# A helical minibinder against a chagasin-domain protein

The target is an Actinomycetes proteinase inhibitor I42 chagasin domain-containing protein: MKVRLLATVAALILSTVLGCHFESRNPPSTKTLQVPMNDVLTQSDISQNITLAVGNTLVVQLGSNYTTPYRWTPDAKIGDSAIVKQTSHEFVPPTSDALGAPGTEVWTFAALKPGSTTITTSYSSFVDKNAKPACTYTLSVTVR

The starting binder has 72 residues: MKEEKKKKFDEFFERLAEFKKKLNKGIKLTEEEIRFFKEYGLKEFYEYYEEGFEIDEELKEMFKKVYKEVYK

Predicted starting complex, target first:
């Protein structure tokens, strides 16, 4: 009968340690999506899907040629900013010195709370505001 | 280096967008605007786009109009 008490205390200690371990073993992760310049130039609409956990960072990399007047809209349109938010946008130049070599526009987003939303940006000429976008990128995001 | 090249192209295209607004309103370029296009190498950009970048024909026509205005 006194052996039951010692076994119960040991089981509680082990359960507590395992509980803490489960909570601490899910480090934040970075998920990356990429669209190369060839796809941007050949497709008028590009759609992707991704599932994130709360606390994940999402990186979206879209081909972009700065030697043209075309740019992605830097502030992406987010359907529900309570679910995800944009944290940065930058241009990464091409590694090649060839004239017209494409670079990359890079967005980062934070996954804030469970839900589903969209992220949208468009590759448009800022010289011809009446032109339709050359490419529209739409991302369906599920945060769990 | 490469960030400086992008800034140069961005500034050029911003000035080109302003020219398009003026063209739509029938307004001439100022002497400063003409000087800007000459100093930023409008000829080099015009030749670049004539040589085979897939840019819409409306943009190519706008480069031709700016070139003619600047080098008259």

The site is mostly loops. The target's Tyr66–Pro69 stretch lies at its centre, with Arg71 and Phe126–Asp128 along one edge and Pro93–Gly100 along another. The binder covers it with helices 1, 3 and 4 and the loop before helix 4. All structures and binding effects here come from computation, not experiment.

Each variant is compared with its parent, the best design so far. Mutated residues always belong to the binder, and their contact partners to the target.

## Helix 1 and its neighbours

The first variant combines p.Phe13Asn and p.Ala17Lys. Phe13 lies against the target's Thr67, Thr68, Pro69, Phe126 and Val127, and Ala17 also meets Val127. Predicted binding is reduced, and no reliable pose emerges. Two polar side chains probably make a poor cover for this largely nonpolar patch.

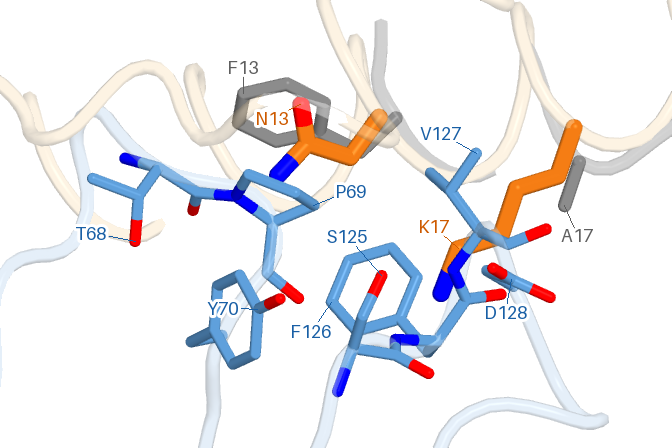
The mutations p.Phe13Asn and p.Ala17Lys are laid onto the parent's pose, with old side chains gray, new ones orange, and target residues, including Pro69, Phe126 and Val127, blue. Here and below, any dashes link polar atoms that lie close in one sampled model; the text counts only contacts that most of the models share.

Next come p.Lys2Tyr and p.Lys6Met. Lys2 touches Pro93 and hydrogen-bonds to the backbone of Pro94 and Thr95, while Lys6 rests on Tyr66 and Phe91, near the like-charged Arg71. The pair reduces predicted binding. The new contacts are uncertain, but losing Lys2's hydrogen bonds may outweigh any relief of repulsion.

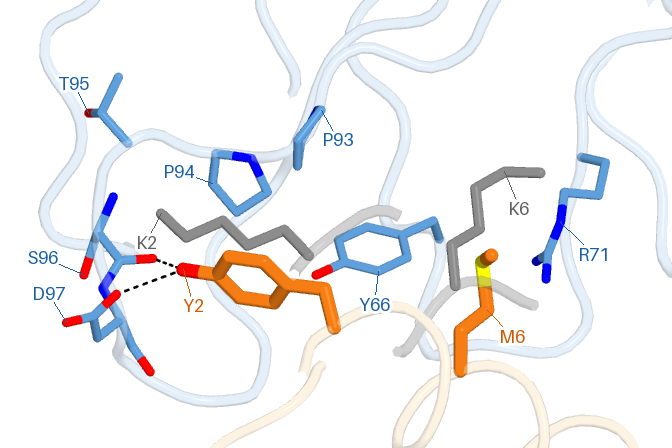
The mutations p.Lys2Tyr and p.Lys6Met appear with target Tyr66, Arg71 and Pro93–Asp97.

With p.Asp10Gln and p.Leu59Phe, the residues replaced are a salt-bridge partner of Arg71 and a helix 4 leucine resting on Pro69. Predicted binding is reduced, leaving the placement unclear. Neutral glutamine cannot keep the ion pair, and phenylalanine may crowd the proline.

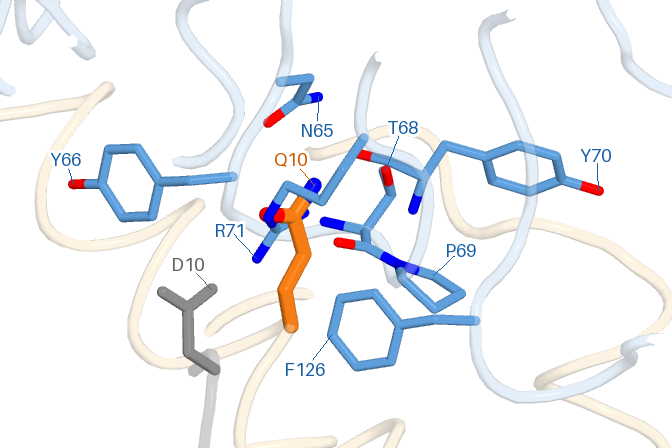
Overlaid on the parent's pose, p.Asp10Gln is shown with target Tyr70, Arg71 and Phe126.

The pair p.Asp10Glu and p.Ala17Leu alters the same bridge to Arg71 and the small contact with Val127. Again predicted binding is reduced, without a dependable pose. Charge and nonpolar character are both preserved, so extra size at either position is a plausible cause.

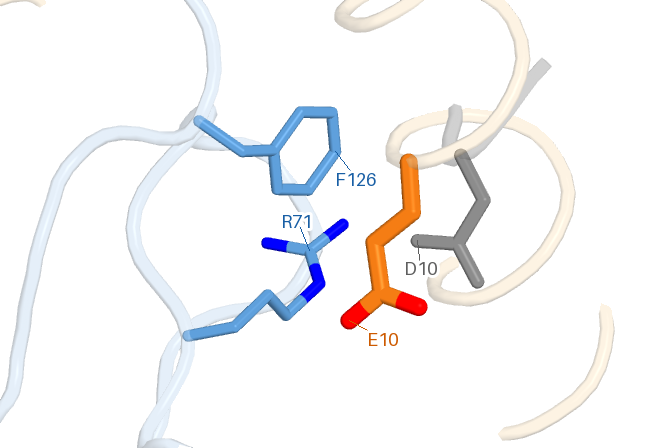
Target Arg71 and Phe126 accompany p.Asp10Glu, laid onto the parent's pose.

## The periphery and the central contacts

Still on the starting design, p.Lys38Glu changes a helix 2 residue with no lasting target contact, and p.Phe53Glu changes a loop residue that touches Gly100. Predicted binding is improved, and this variant becomes the parent.

Neither glutamate holds a steady contact, but the binder shifts. Its Lys5 gains a salt bridge to target Asp97, its Phe45 meets Leu99, and its Tyr49 adds a hydrogen bond to Thr67. Meanwhile its Phe13 leaves Val127 and its Lys20 loses a bridge to Asp128. The benefit seems to come from this reseating, though neither mutation can be credited alone.

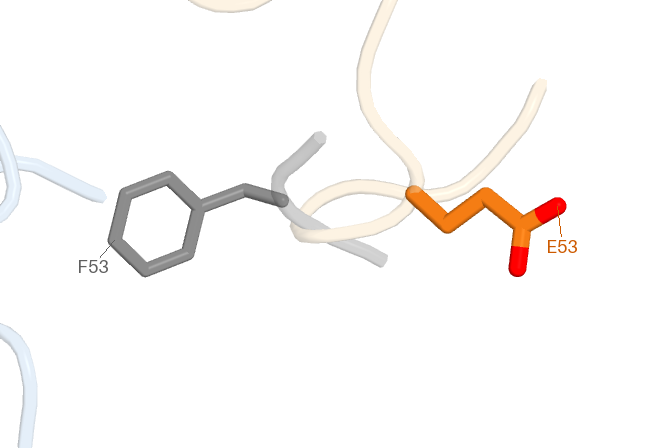
The mutation p.Phe53Glu is shown with the old binder laid onto the new pose and no target residue near enough to draw.

Back on helix 1, p.Lys2Glu and p.Asp10Gly replace the lysine on Pro93 and the aspartate that bridges to Arg71 and now also touches Phe126. Predicted binding is greatly reduced, and the complex is poorly defined. Glycine cannot make the bridge and may loosen the helix, while the charge reversal could add to the cost.

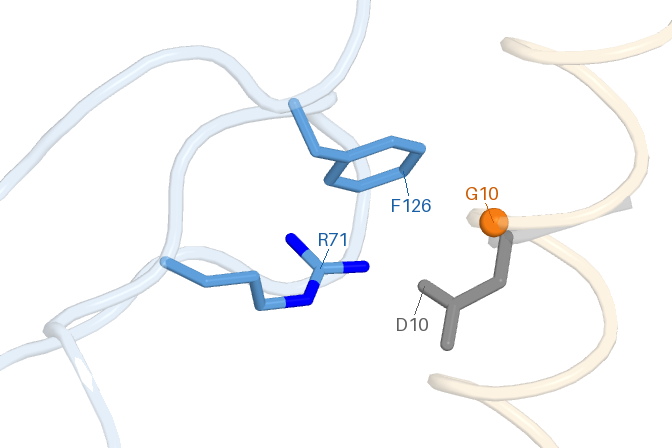
On the parent's pose, p.Asp10Gly is drawn beside target Arg71 and Phe126.

Two rings change in p.Phe9Leu and p.Phe13His. Phe9 covers Tyr66 and Thr67, and Phe13 spans Thr67–Pro69 and Phe126. The result is a large reduction in predicted binding, with no settled pose. A smaller leucine and a more polar histidine probably cover the central loop less well.

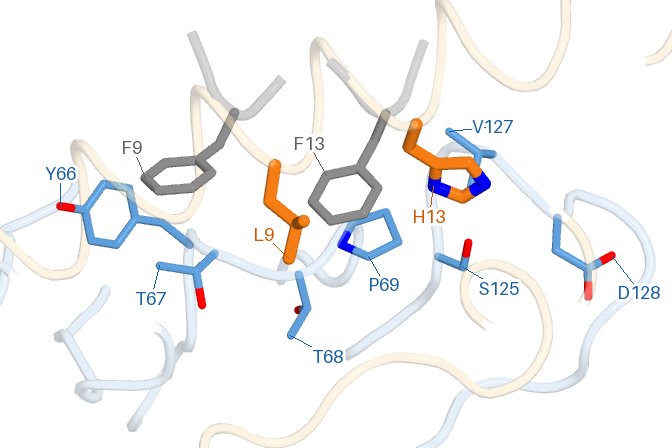
An overlay on the parent's pose shows p.Phe9Leu and p.Phe13His with target Tyr66–Pro69 and Val127.

The mutations p.Asp10Tyr and p.Glu58Asn remove two acids, one paired with Arg71 and the other, on helix 4, lying against the like-charged Asp128. Predicted binding is sharply reduced. No trustworthy contacts can be read, but trading a salt bridge for a bulky ring may cost more than neutralizing position 58 could return.

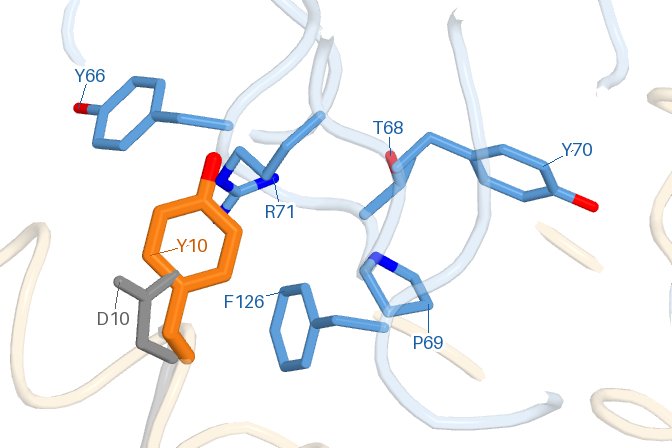
Here p.Asp10Tyr is laid onto the parent's pose near target Tyr66, Arg71 and Phe126.

## Helix 3 and the following loop

In p.Tyr49Gly with p.Glu58Met, the acid beside Asp128 changes along with a tyrosine that contacts Thr67 and Thr68 and hydrogen-bonds to both side chain and backbone of Thr67. Predicted binding is greatly reduced, and the binder finds no clear seat. Stripping away that well-connected ring is the likelier cause, although it is not isolated.

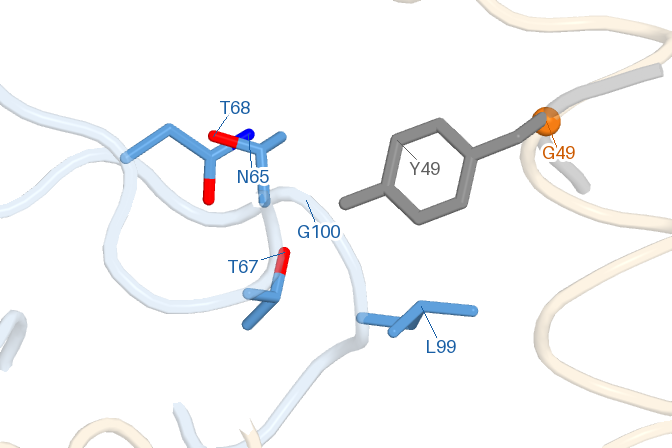
Target Asn65, Thr67, Thr68 and Leu99 are drawn around p.Tyr49Gly on the parent's pose.

The single mutation p.Glu44Arg reverses the charge of a residue that only grazes Leu99. It reduces predicted binding severely and leaves the pose unresolved. So slight a contact does not explain so large an effect.

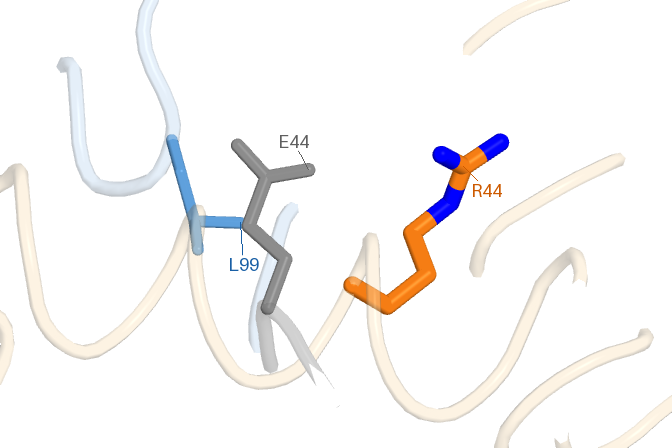
Superposed on the parent's pose, p.Glu44Arg appears beside target Leu99.

In the loop, p.Asp56Ser replaces an aspartate that hydrogen-bonds to Tyr70 and sits near Asp128. Predicted binding is improved, and the serine is carried forward. Ser56 bonds to Tyr70 through its own backbone, and binder Tyr49 gains a hydrogen bond to the backbone of Gly100. A small neutral residue probably eases repulsion from Asp128 while keeping the loop attached.

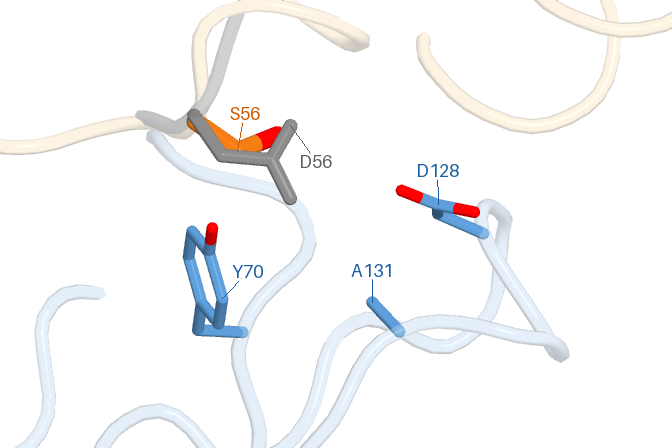
The mutation p.Asp56Ser is shown with target Tyr70, Asp128 and Ala131.

## Around the target's Arg71 and Thr67

The next variant carries p.Asp10Lys and p.Tyr49His. Asp10 still meets Arg71 and Phe126, while Tyr49 now hydrogen-bonds to Asn65, Thr67 and Gly100. Predicted binding is much reduced, with no convincing arrangement. Lysine would be expected to repel Arg71, and histidine may be too short to reach the tyrosine's partners.

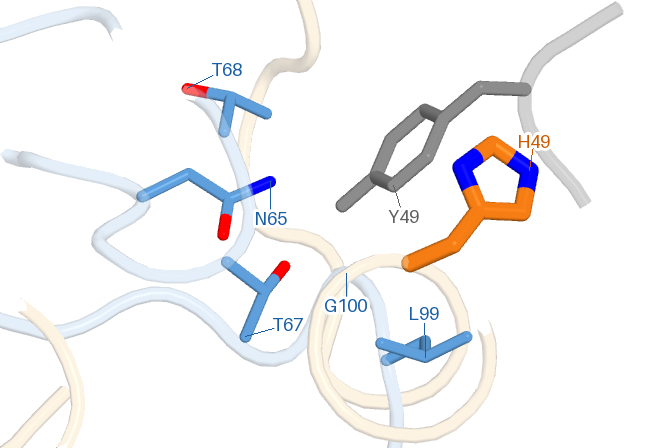
Placed on the parent's pose, p.Tyr49His appears with target Asn65, Thr67 and Gly100.

At the same positions, p.Asp10Glu lengthens the acid facing Arg71, and p.Tyr49Phe removes the hydroxyl from the ring on Thr67. This too greatly reduces predicted binding and leaves the contacts uncertain. Keeping the charge and the ring is not enough, which suggests that aspartate's reach, tyrosine's hydrogen bonds, or both matter.

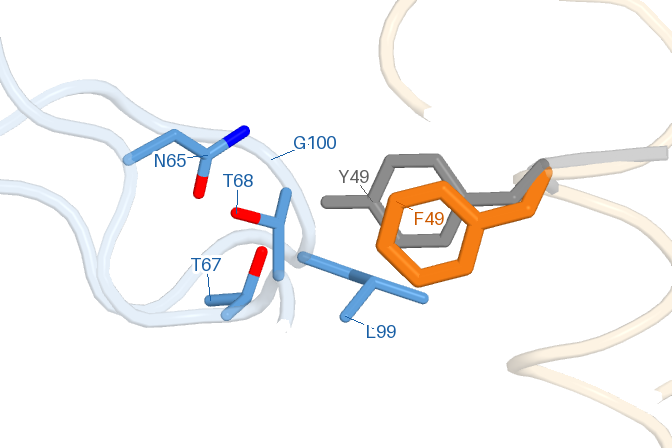
Target Asn65, Thr67 and Gly100 are shown around p.Tyr49Phe.

Then p.Lys6Arg and p.Phe9Met change the lysine lying on Tyr66 and Phe91 and the ring covering Tyr66 and Thr67. Together they improve predicted binding, and both enter the parent. Arg6 contacts Phe91 and the like-charged Arg71 and makes a new salt bridge with Glu105, while Met9 keeps both of phenylalanine's partners. The bridge is an attractive explanation, but flexible methionine may also fit better.

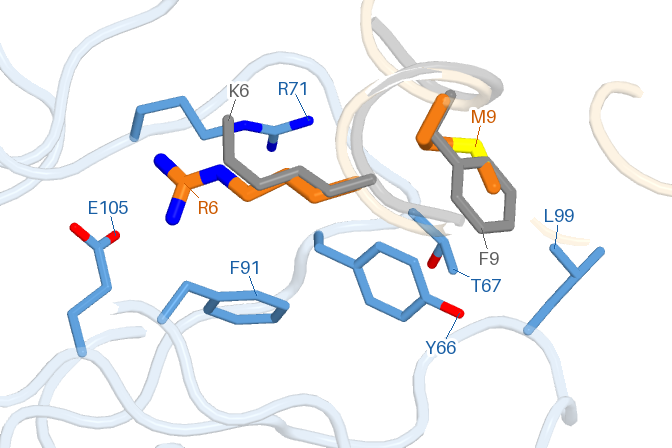
The mutations p.Lys6Arg and p.Phe9Met appear with target Tyr66, Thr67, Arg71, Phe91 and Glu105.

## The target's Asp128 and Leu99 edges

The mutation p.Glu3His, at a position with no persistent target contact, comes with p.Glu58Tyr, at the acid near Asp128. Predicted binding is improved, so both are kept. His3 still has no steady partner, Tyr58 lies against Asp128, and binder Tyr48 gains a hydrogen bond to the backbone of Leu99. Exchanging repulsion for packing plausibly helps, though His3 may contribute. Asparagine and methionine also removed the charge at 58, but their companion mutations may have masked any benefit.

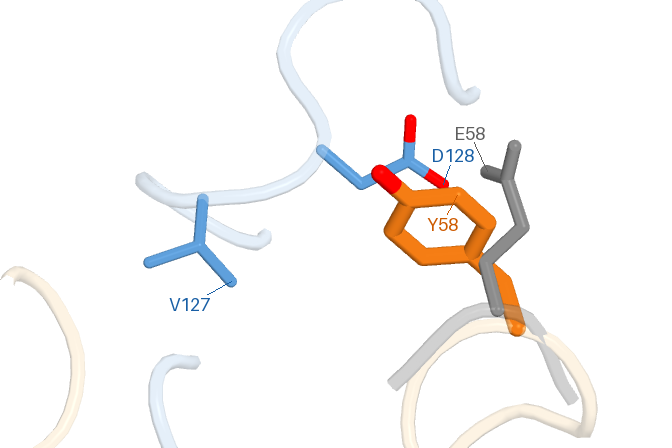
The mutation p.Glu58Tyr is drawn beside target Val127 and Asp128.

Adjacent tyrosines change in p.Tyr48Phe and p.Tyr49Arg. Tyr48 bonds to the Leu99 backbone and rests on Leu99 and Gly100, while Tyr49 engages Asn65, Thr67 and Thr68. Predicted binding is strongly reduced, and no firm pose remains. Phenylalanine lacks the bonding hydroxyl, and arginine probably cannot reproduce a rigid ring's fit.

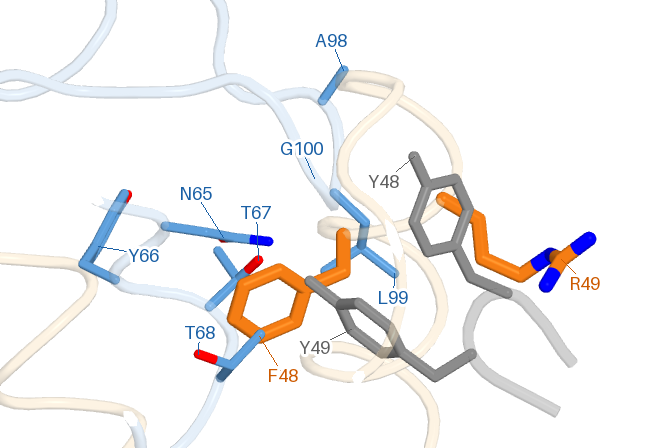
Laid onto the parent's pose, p.Tyr48Phe and p.Tyr49Arg appear with target Asn65–Thr68 and Ala98–Gly100.

With p.Met9Asp and p.Glu44Tyr, the contacts involved are methionine's with Tyr66 and Thr67 and glutamate's light brush with Leu99. A large reduction in predicted binding follows, with the binder's position in doubt. Burying a carboxylate at position 9 is probably costly, but the earlier arginine at 44 suggests that losing Glu44 could also be responsible.

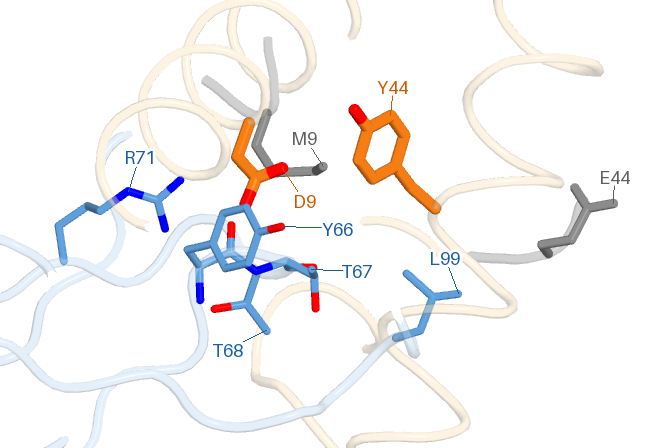
The mutations p.Met9Asp and p.Glu44Tyr are overlaid on the parent's pose with target Tyr66, Thr67 and Leu99.

## The whole interface

The best design carries p.Glu3His, p.Lys6Arg, p.Phe9Met, p.Lys38Glu, p.Phe53Glu, p.Asp56Ser and p.Glu58Tyr. Its predicted binding is greatly improved over the start, and its interface is modelled with confidence.

Its sequence is: MKHEKRKKMDEFFERLAEFKKKLNKGIKLTEEEIRFFEEYGLKEFYEYYEEGEEISEYLKEMFKKVYKEVYK

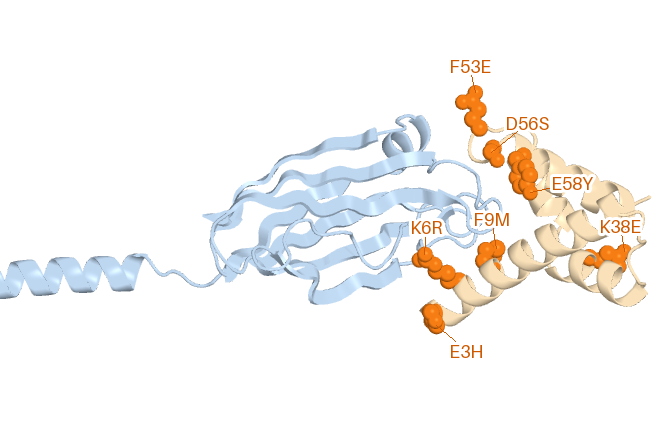
The final complex shows the target in pale blue and the binder in pale orange, with side chains that differ from the start as orange spheres.

The predictions favor nonpolar cover for the target's central loop, supplied by methionine or phenylalanine at binder position 9, phenylalanine at 13 and leucine at 59, with a small alanine at 17 against Val127. They favor tyrosines at 48 and 49, which combine packing with hydrogen bonds to the target's Leu99, Asn65 and Thr67. Around this core, binder Lys5, Arg6 and Asp10 pair with target Asp97, Glu105 and Arg71, respectively. Near target Asp128, neutral residues such as the binder's Ser56 and Tyr58 are preferred to acids.

The changes to avoid are polar residues at 9 and 13 and replacements of Asp10 or Tyr49, even conservative ones, although all of that evidence comes from paired mutations. Arginine at 44 is disfavored on its own, so glutamate is the safer choice there despite its minimal contact.